The starting design was a 90-residue minibinder against a STAS domain-containing protein from Cytophagales.

Target sequence: MDVYHEILPDRYVLLLTESPVSANGTAADTLARCLLQAWRSGKTSVWVDCSRLHHLPANARDLLLRYQKRLGRRSVKLVLSKPNAEVQHAFADVAPDARPEIRTTEAQPE

Starting binder sequence: SPNYKLLVDVPKKFKYLSKEEIRRVEEMAEDIVRRVAAGDPQARRDLRRLRRRVRKRLRERGADPDEVFSLRLFRDEKGEPAIYIHFANQ

Modelled complex:
Amino acid sequence: MDVYHEILPDRYVLLLTESPVSANGTAADTLARCLLQAWRSGKTSVWVDCSRLHHLPANARDLLLRYQKRLGRRSVKLVLSKPNAEVQHAFADVAPDARPEIRTTEAQPE
Amino acid sequence: SPNYKLLVDVPKKFKYLSKEEIRRVEEMAEDIVRRVAAGDPQARRDLRRLRRRVRKRLRERGADPDEVFSLRLFRDEKGEPAIYIHFANQ
Repeated sequence: MDVYHEILPDRYVLLLTESPVSANGTAADTLARCLLQAWRSGKTSVWVDCSRLHHLPANARDLLLRYQKRLGRRSVKLVLSKPNAEVQHAFADVAPDARPEIRTTEAQPE
Repeated sequence: SPNYKLLVDVPKKFKYLSKEEIRRVEEMAEDIVRRVAAGDPQARRDLRRLRRRVRKRLRERGADPDEVFSLRLFRDEKGEPAIYIHFANQ
């Protein structure tokens, strides 16, 4: 899993993509650093574009839940954009108020 | 030379643009991301123009661009640019 970002005036966007190489260990560290930057950004929302993911690794899921709590303490929304059914099911055992918001819309405005 | 990426996600047969039209978008986007990596300030404006042109063409062909197309500039952890091109049938 690779991580990219885009900084917009009102939101911080992370793009998660499938990696052709087995780099999941470094992917979790990369995601953690990117989430820390998003948290430090002062944006009113953090959007995670899932439209390129078939599978969300367990360590990435756990990082997203940790930052849902962290961002929530500052009233900053964590939004998952365009997750497939498998990625959505990764949160099915999480209490509704502890889940990131799920949207079918693009992470970027037009 | 500067590092950059072009990320392309296109179905085998896209309904609204020919393979030649899609290849032309990919070529223009690659030129743009290479110029972003080289620090060309015009390149971001050219990306916005390319996006508008493709969106206009998709509307003319009966598509909703918000449903079938994405063209965005991202950066990796090192700050190196990547352009992501996505076409989807709907």

Every structure described here was modelled, and every gain, loss or tie was a computed estimate rather than a measurement.

The binder's second strand lay alongside a target strand, with binder Arg75 pairing backbone to backbone with target His5. Binder Phe74 rested against target Tyr4, His5, Glu6, Val13 and Leu15, while binder Lys5, Leu7, Asp76 and Ala82 surrounded that same Tyr4. Salt bridges linked binder Arg72, Glu77 and Arg55 to target Glu6, Arg33 and Glu110, respectively.

## Mutant 1

With glutamate in place of Lys19 and valine in place of Phe74, predicted binding improved. Position 19, in the binder's first helix, made no lasting target contact either way. The smaller valine reached only target Tyr4 and Leu15, while binder Arg72 gained a salt bridge to target Asp49. That bridge may have offset the lost packing, but neither substitution was tested alone. Both were carried forward.

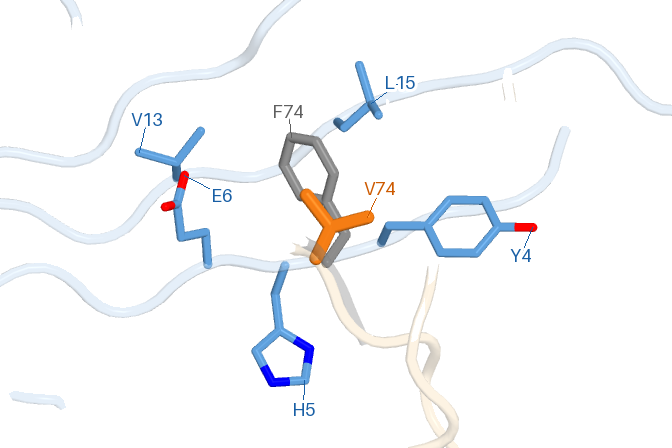
Valine (orange) in place of Phe74 (gray), with target Tyr4, His5, Glu6, Val13 and Leu15 in blue. Here and below, any dashes link polar atoms that lie close in one sampled model; the text follows the consensus of the predictions, so the two can differ.

## Mutant 2

When tyrosine replaced Lys5, serine replaced Asp66 and glutamine replaced Val74, the computed verdict was severe impairment. The complex could not be placed reliably, so the new contacts were unknown. Val74 had packed against target Tyr4 and Leu15, and a polar amide plausibly suited that greasy patch poorly, though the other substitutions could also have mattered.

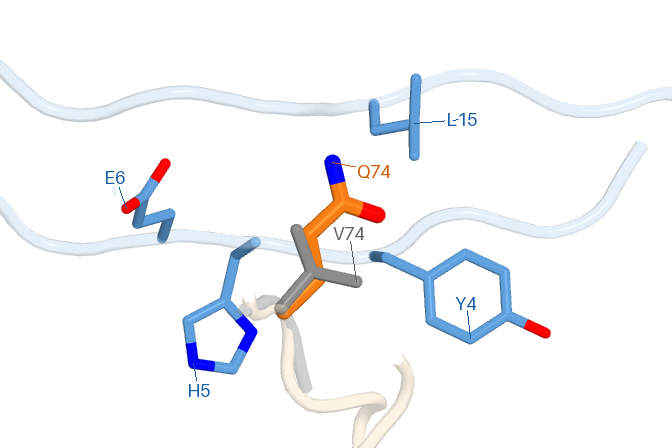
Glutamine in place of Val74, overlaid on the earlier pose, near target Tyr4 and Leu15.

## Mutant 3

With glutamine in place of Glu67 and isoleucine in place of Phe69, the predicted grip was about as tight as before. Binder loop residue 67 lost its hydrogen bond to target Thr105, and Ile69 only grazed target Glu106. That hydrogen bond seemed dispensable, and the mutant was not kept.

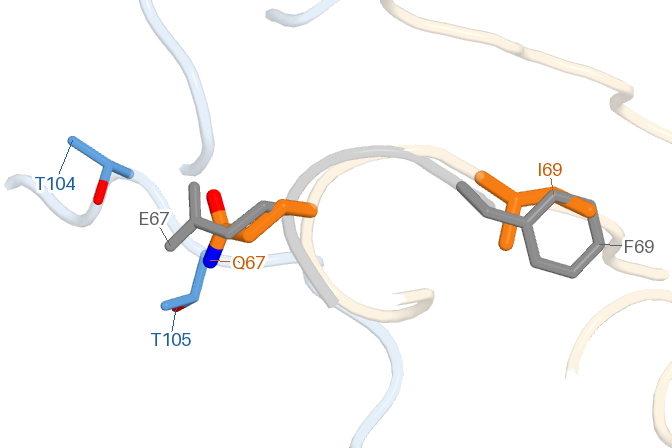
Glutamine and isoleucine in place of Glu67 and Phe69, with target Thr104 and Thr105.

## Mutant 4

As a result of putting tyrosine in place of both Glu67 and Arg72, predicted affinity fell sharply. No trustworthy pose emerged. Binder Arg72 had formed salt bridges with target Glu6, Asp49 and Glu106, which a neutral ring cannot do. Since position 67 had just tolerated a change, I suspected the lost arginine.

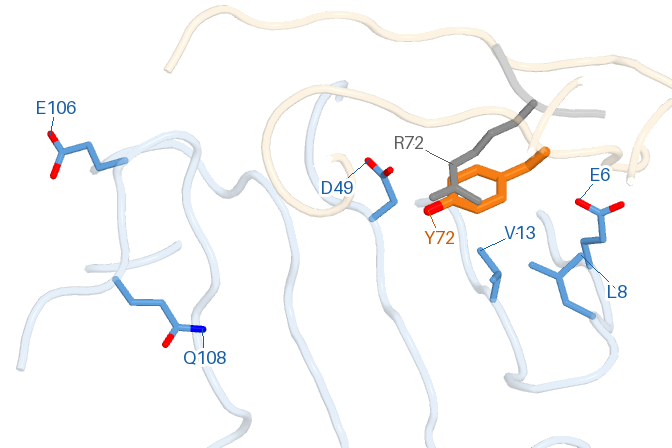
Tyrosine in place of Arg72, with target Glu6, Asp49 and Glu106.

## Mutant 5

My read on the prediction for glycine in place of Asp9 and glutamine in place of Asp76 was a probable loss in affinity. Gln76 still packed against target Tyr4, but Gly9 gave up a salt bridge to target Arg52. Glycine also tends to destabilize strands, so the binder's first strand may have suffered twice.

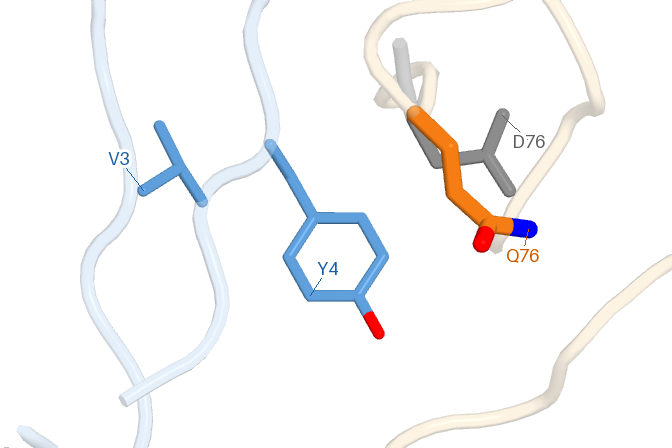
Glutamine in place of Asp76, beside target Val3 and Tyr4.

## Mutant 6

After serine replaced Phe69 and asparagine replaced Arg75, the binder was expected to hold much more loosely. Asn75 preserved the backbone pairing with target His5, and Ser69 gained a backbone hydrogen bond with target Arg52. However, the pose shifted, separating binder Ala82 from target Tyr4 and breaking binder Tyr84's hydrogen bond to target Ser51. The new bonds apparently did not compensate.

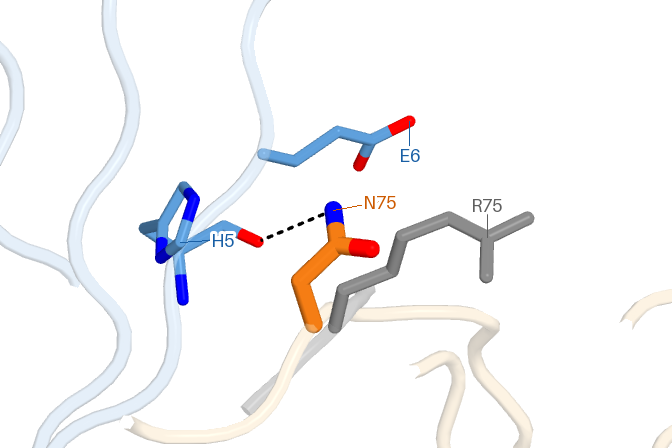
Asparagine in place of Arg75, with target His5 and Glu6.

## Mutant 7

With aspartate in place of Arg51 and methionine in place of Phe69, modelled binding weakened. Arg51, in the binder's second helix, had hydrogen-bonded to the backbone of target Pro109. Aspartate made no lasting contact, and Met69 only brushed target Glu106. A short, negative side chain was probably a poor match for the target's acidic tail.

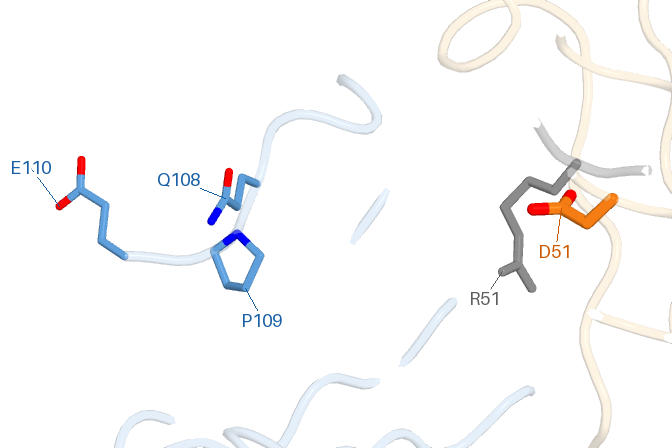
Aspartate in place of Arg51, with target Gln108, Pro109 and Glu110.

## Mutant 8

When tryptophan replaced Arg51 and leucine replaced Ala82, the predicted verdict was heavy impairment. Trp51 traded the hydrogen bond to target Pro109 for packing against target Glu110, while position 82 stayed against target Tyr4. The binder shifted, and its Arg72 lost the salt bridge to target Glu6. Either bulkier side chain could have caused the move.

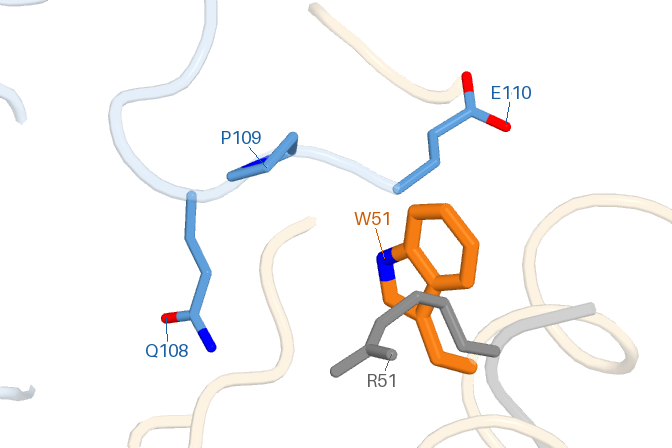
Tryptophan in place of Arg51, with target Gln108, Pro109 and Glu110.

## Mutant 9

With tryptophan in place of Lys5, histidine in place of Arg72 and aspartate in place of Glu77, the modelled grip was far looser. Asp77 retained the salt bridge to target Arg33, and Trp5 found no stable partner. His72, shorter and mostly uncharged, lost all of arginine's salt bridges, and the pose moved. That again pointed toward position 72.

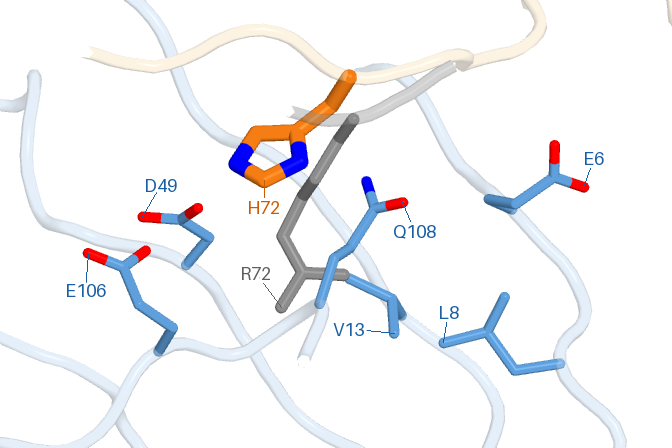
Histidine in place of Arg72, with target Glu6, Asp49, Glu106 and Gln108.

## Mutant 10

As a result of isoleucine in place of Val25, asparagine in place of Asp76 and arginine in place of His86, computed affinity increased. Ile25 lay away from the interface, and Asn76 kept the packing against target Tyr4. On the binder's third strand, His86 had only skimmed the target, whereas arginine packed against target Ser51 and formed a salt bridge with target Glu106, despite the like charge of target Lys82 nearby. That bridge was a plausible contributor, though not isolated. All three substitutions joined the best design so far.

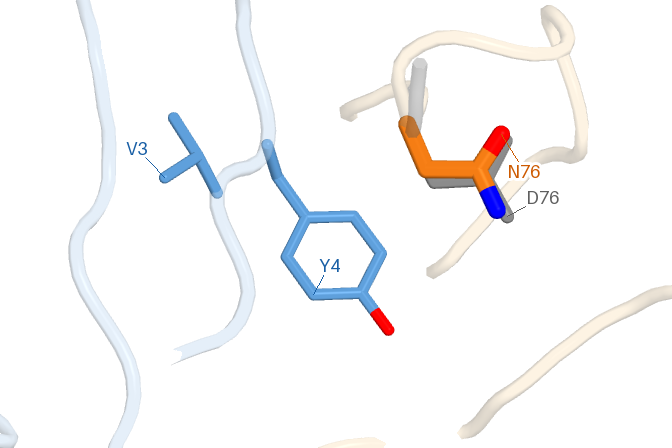
Asparagine in place of Asp76, beside target Val3 and Tyr4.

## Mutant 11

For tyrosine in place of Leu7 and methionine in place of Arg75, I read the prediction as a large loss in affinity. Tyr7 added a hydrogen bond to target Tyr4, and Met75 maintained the backbone pairing with target His5. The contacts did not explain the drop.

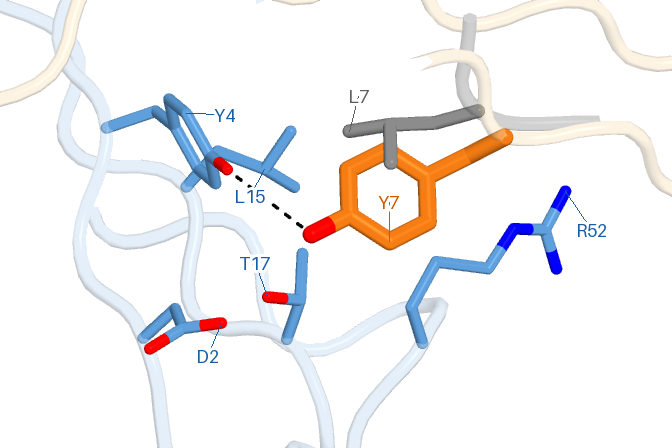
Tyrosine in place of Leu7, with target Tyr4, Leu15 and Arg52.

## Mutant 12

After phenylalanine replaced Val74 and leucine replaced Ala82, the binder was predicted to hold more tightly. The restored ring covered target Tyr4, His5, Glu6 and Leu15, where valine had by now packed only against Tyr4. Leu82 also lay against that tyrosine, although binder Leu7 lost contact with it. Fuller hydrophobic packing may have helped, but Leu82 had appeared in a losing mutant and Val74 in a winning one, so context evidently mattered. Both substitutions were kept.

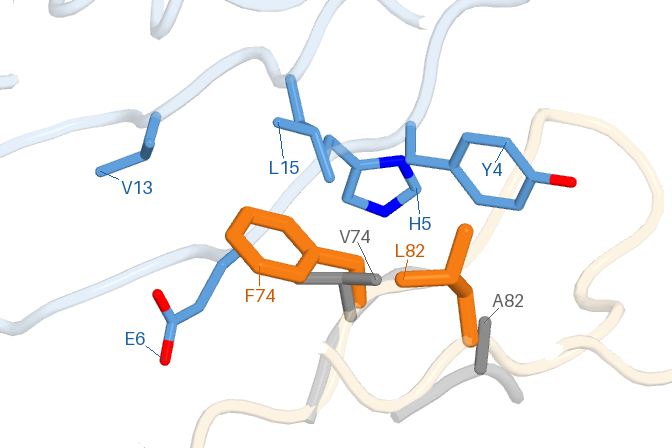
Phenylalanine and leucine in place of Val74 and Ala82, with target Tyr4, His5, Glu6 and Leu15.

## Mutant 13

With methionine in place of Val8 and phenylalanine in place of Leu82, predicted binding weakened greatly. Met8 lost a marginal contact with target Arg52. Phe82 reached target Leu15 as well as Tyr4, but binder Tyr84 lost its hydrogen bond to target Ser51. A second ring near binder Phe74 may have crowded the patch.

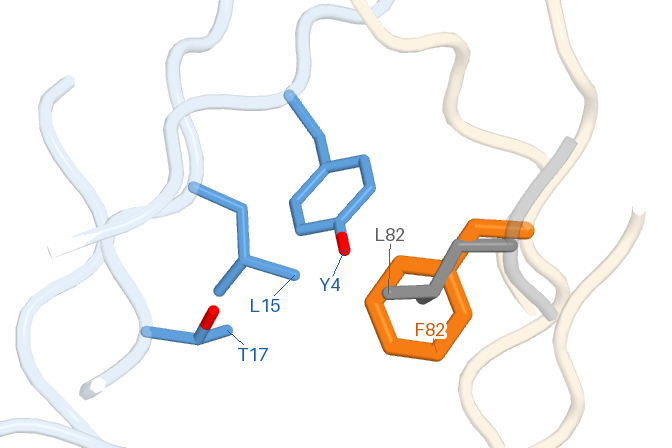
Phenylalanine in place of Leu82, with target Tyr4, Leu15 and Thr17.

## Mutant 14

When histidine replaced Asp9 and proline replaced Phe74, the computed verdict was major impairment. His9 lost the salt bridge to target Arg52, and Pro74 packed only against target Tyr4. Proline also lacks a backbone NH and fits strands poorly, so it may have distorted the binder's pairing strand.

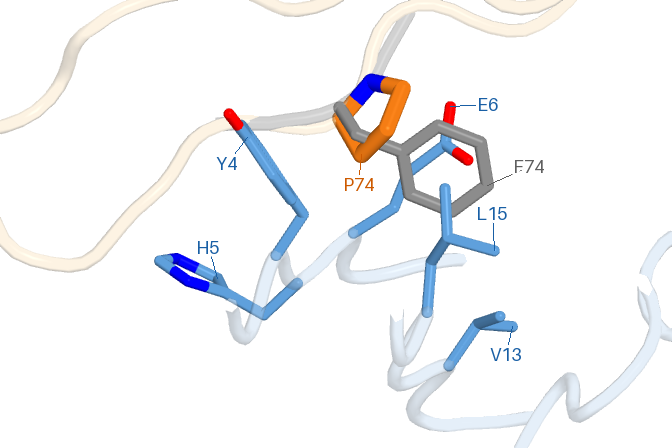
Proline in place of Phe74, with target Tyr4, His5, Glu6 and Leu15.

## Mutant 15

With lysine in place of Arg72, isoleucine in place of Leu73 and glutamine in place of Asn76, the predicted grip was much looser. Lys72 kept the salt bridge to target Glu6, Ile73 remained peripheral, and Gln76 still met target Tyr4. Elsewhere, binder Arg86 lost its bridge to target Glu106. Positive charge at position 72 was evidently no guarantee, though the cause stayed unclear.

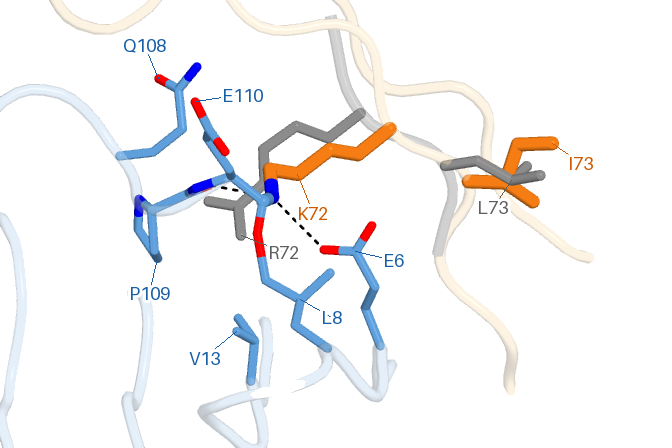
Lysine and isoleucine in place of Arg72 and Leu73, with target Glu6 and Glu110.

## Mutant 16

With lysine in place of Glu67, valine in place of Glu80 and methionine in place of Arg86, predicted affinity held. Binder positions 67 and 80 stayed at the fringe. Met86 packed against target Lys82, shedding both the repulsion from it and the salt bridge to target Glu106. Those effects may have cancelled, so the bridge did not look essential. The mutant was not kept.

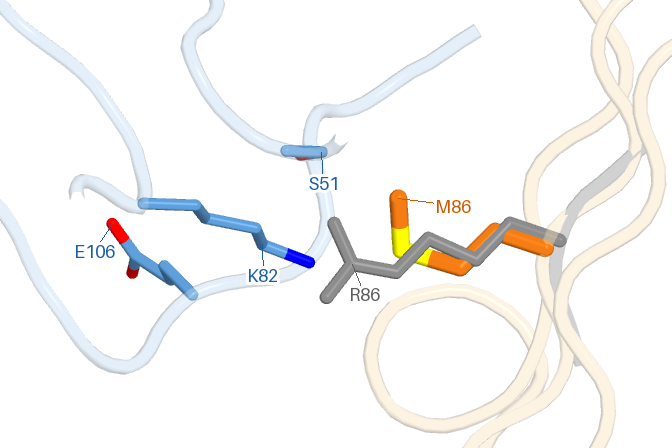
Methionine in place of Arg86, with target Ser51, Lys82 and Glu106.

## The final design and what the target wants

Mutant 12 was the best overall, with a confidently modelled interface and far better predicted binding than the start. It carried Glu19, Ile25, Asn76, Leu82 and Arg86, with the original Phe74 restored.

Final binder sequence: SPNYKLLVDVPKKFKYLSEEEIRRIEEMAEDIVRRVAAGDPQARRDLRRLRRRVRKRLRERGADPDEVFSLRLFRNEKGEPLIYIRFANQ

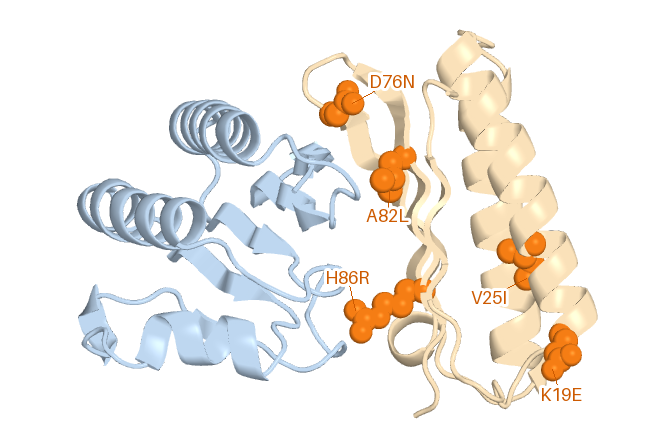
The whole final complex, with the target pale blue, the binder pale orange and side chains that differ from the start as orange spheres.

The predictions favored a binder strand paired with target His5, plus hydrophobic cover for target Tyr4 and Leu15. On the binder, that meant phenylalanine or valine at 74 and leucine or alanine at 82, with Asn76 alongside and Tyr84 reaching target Leu15 and Ser51. They also favored complementary charges, with binder Arg72 facing target Glu6, binder Asp9 facing target Arg52, and binder Glu77 facing target Arg33. Binder position 86 accepted arginine or methionine, and position 67 showed some latitude.

Because substitutions always came in groups, the warnings were tentative. On the binder, the predictions argued against glutamine or proline at 74, phenylalanine at 82, glutamine at 76, and replacing Asp9, Arg51, Arg72 or Arg75. Extra contacts alone did not reliably improve predicted binding, and every mutant whose pose shifted fared far worse.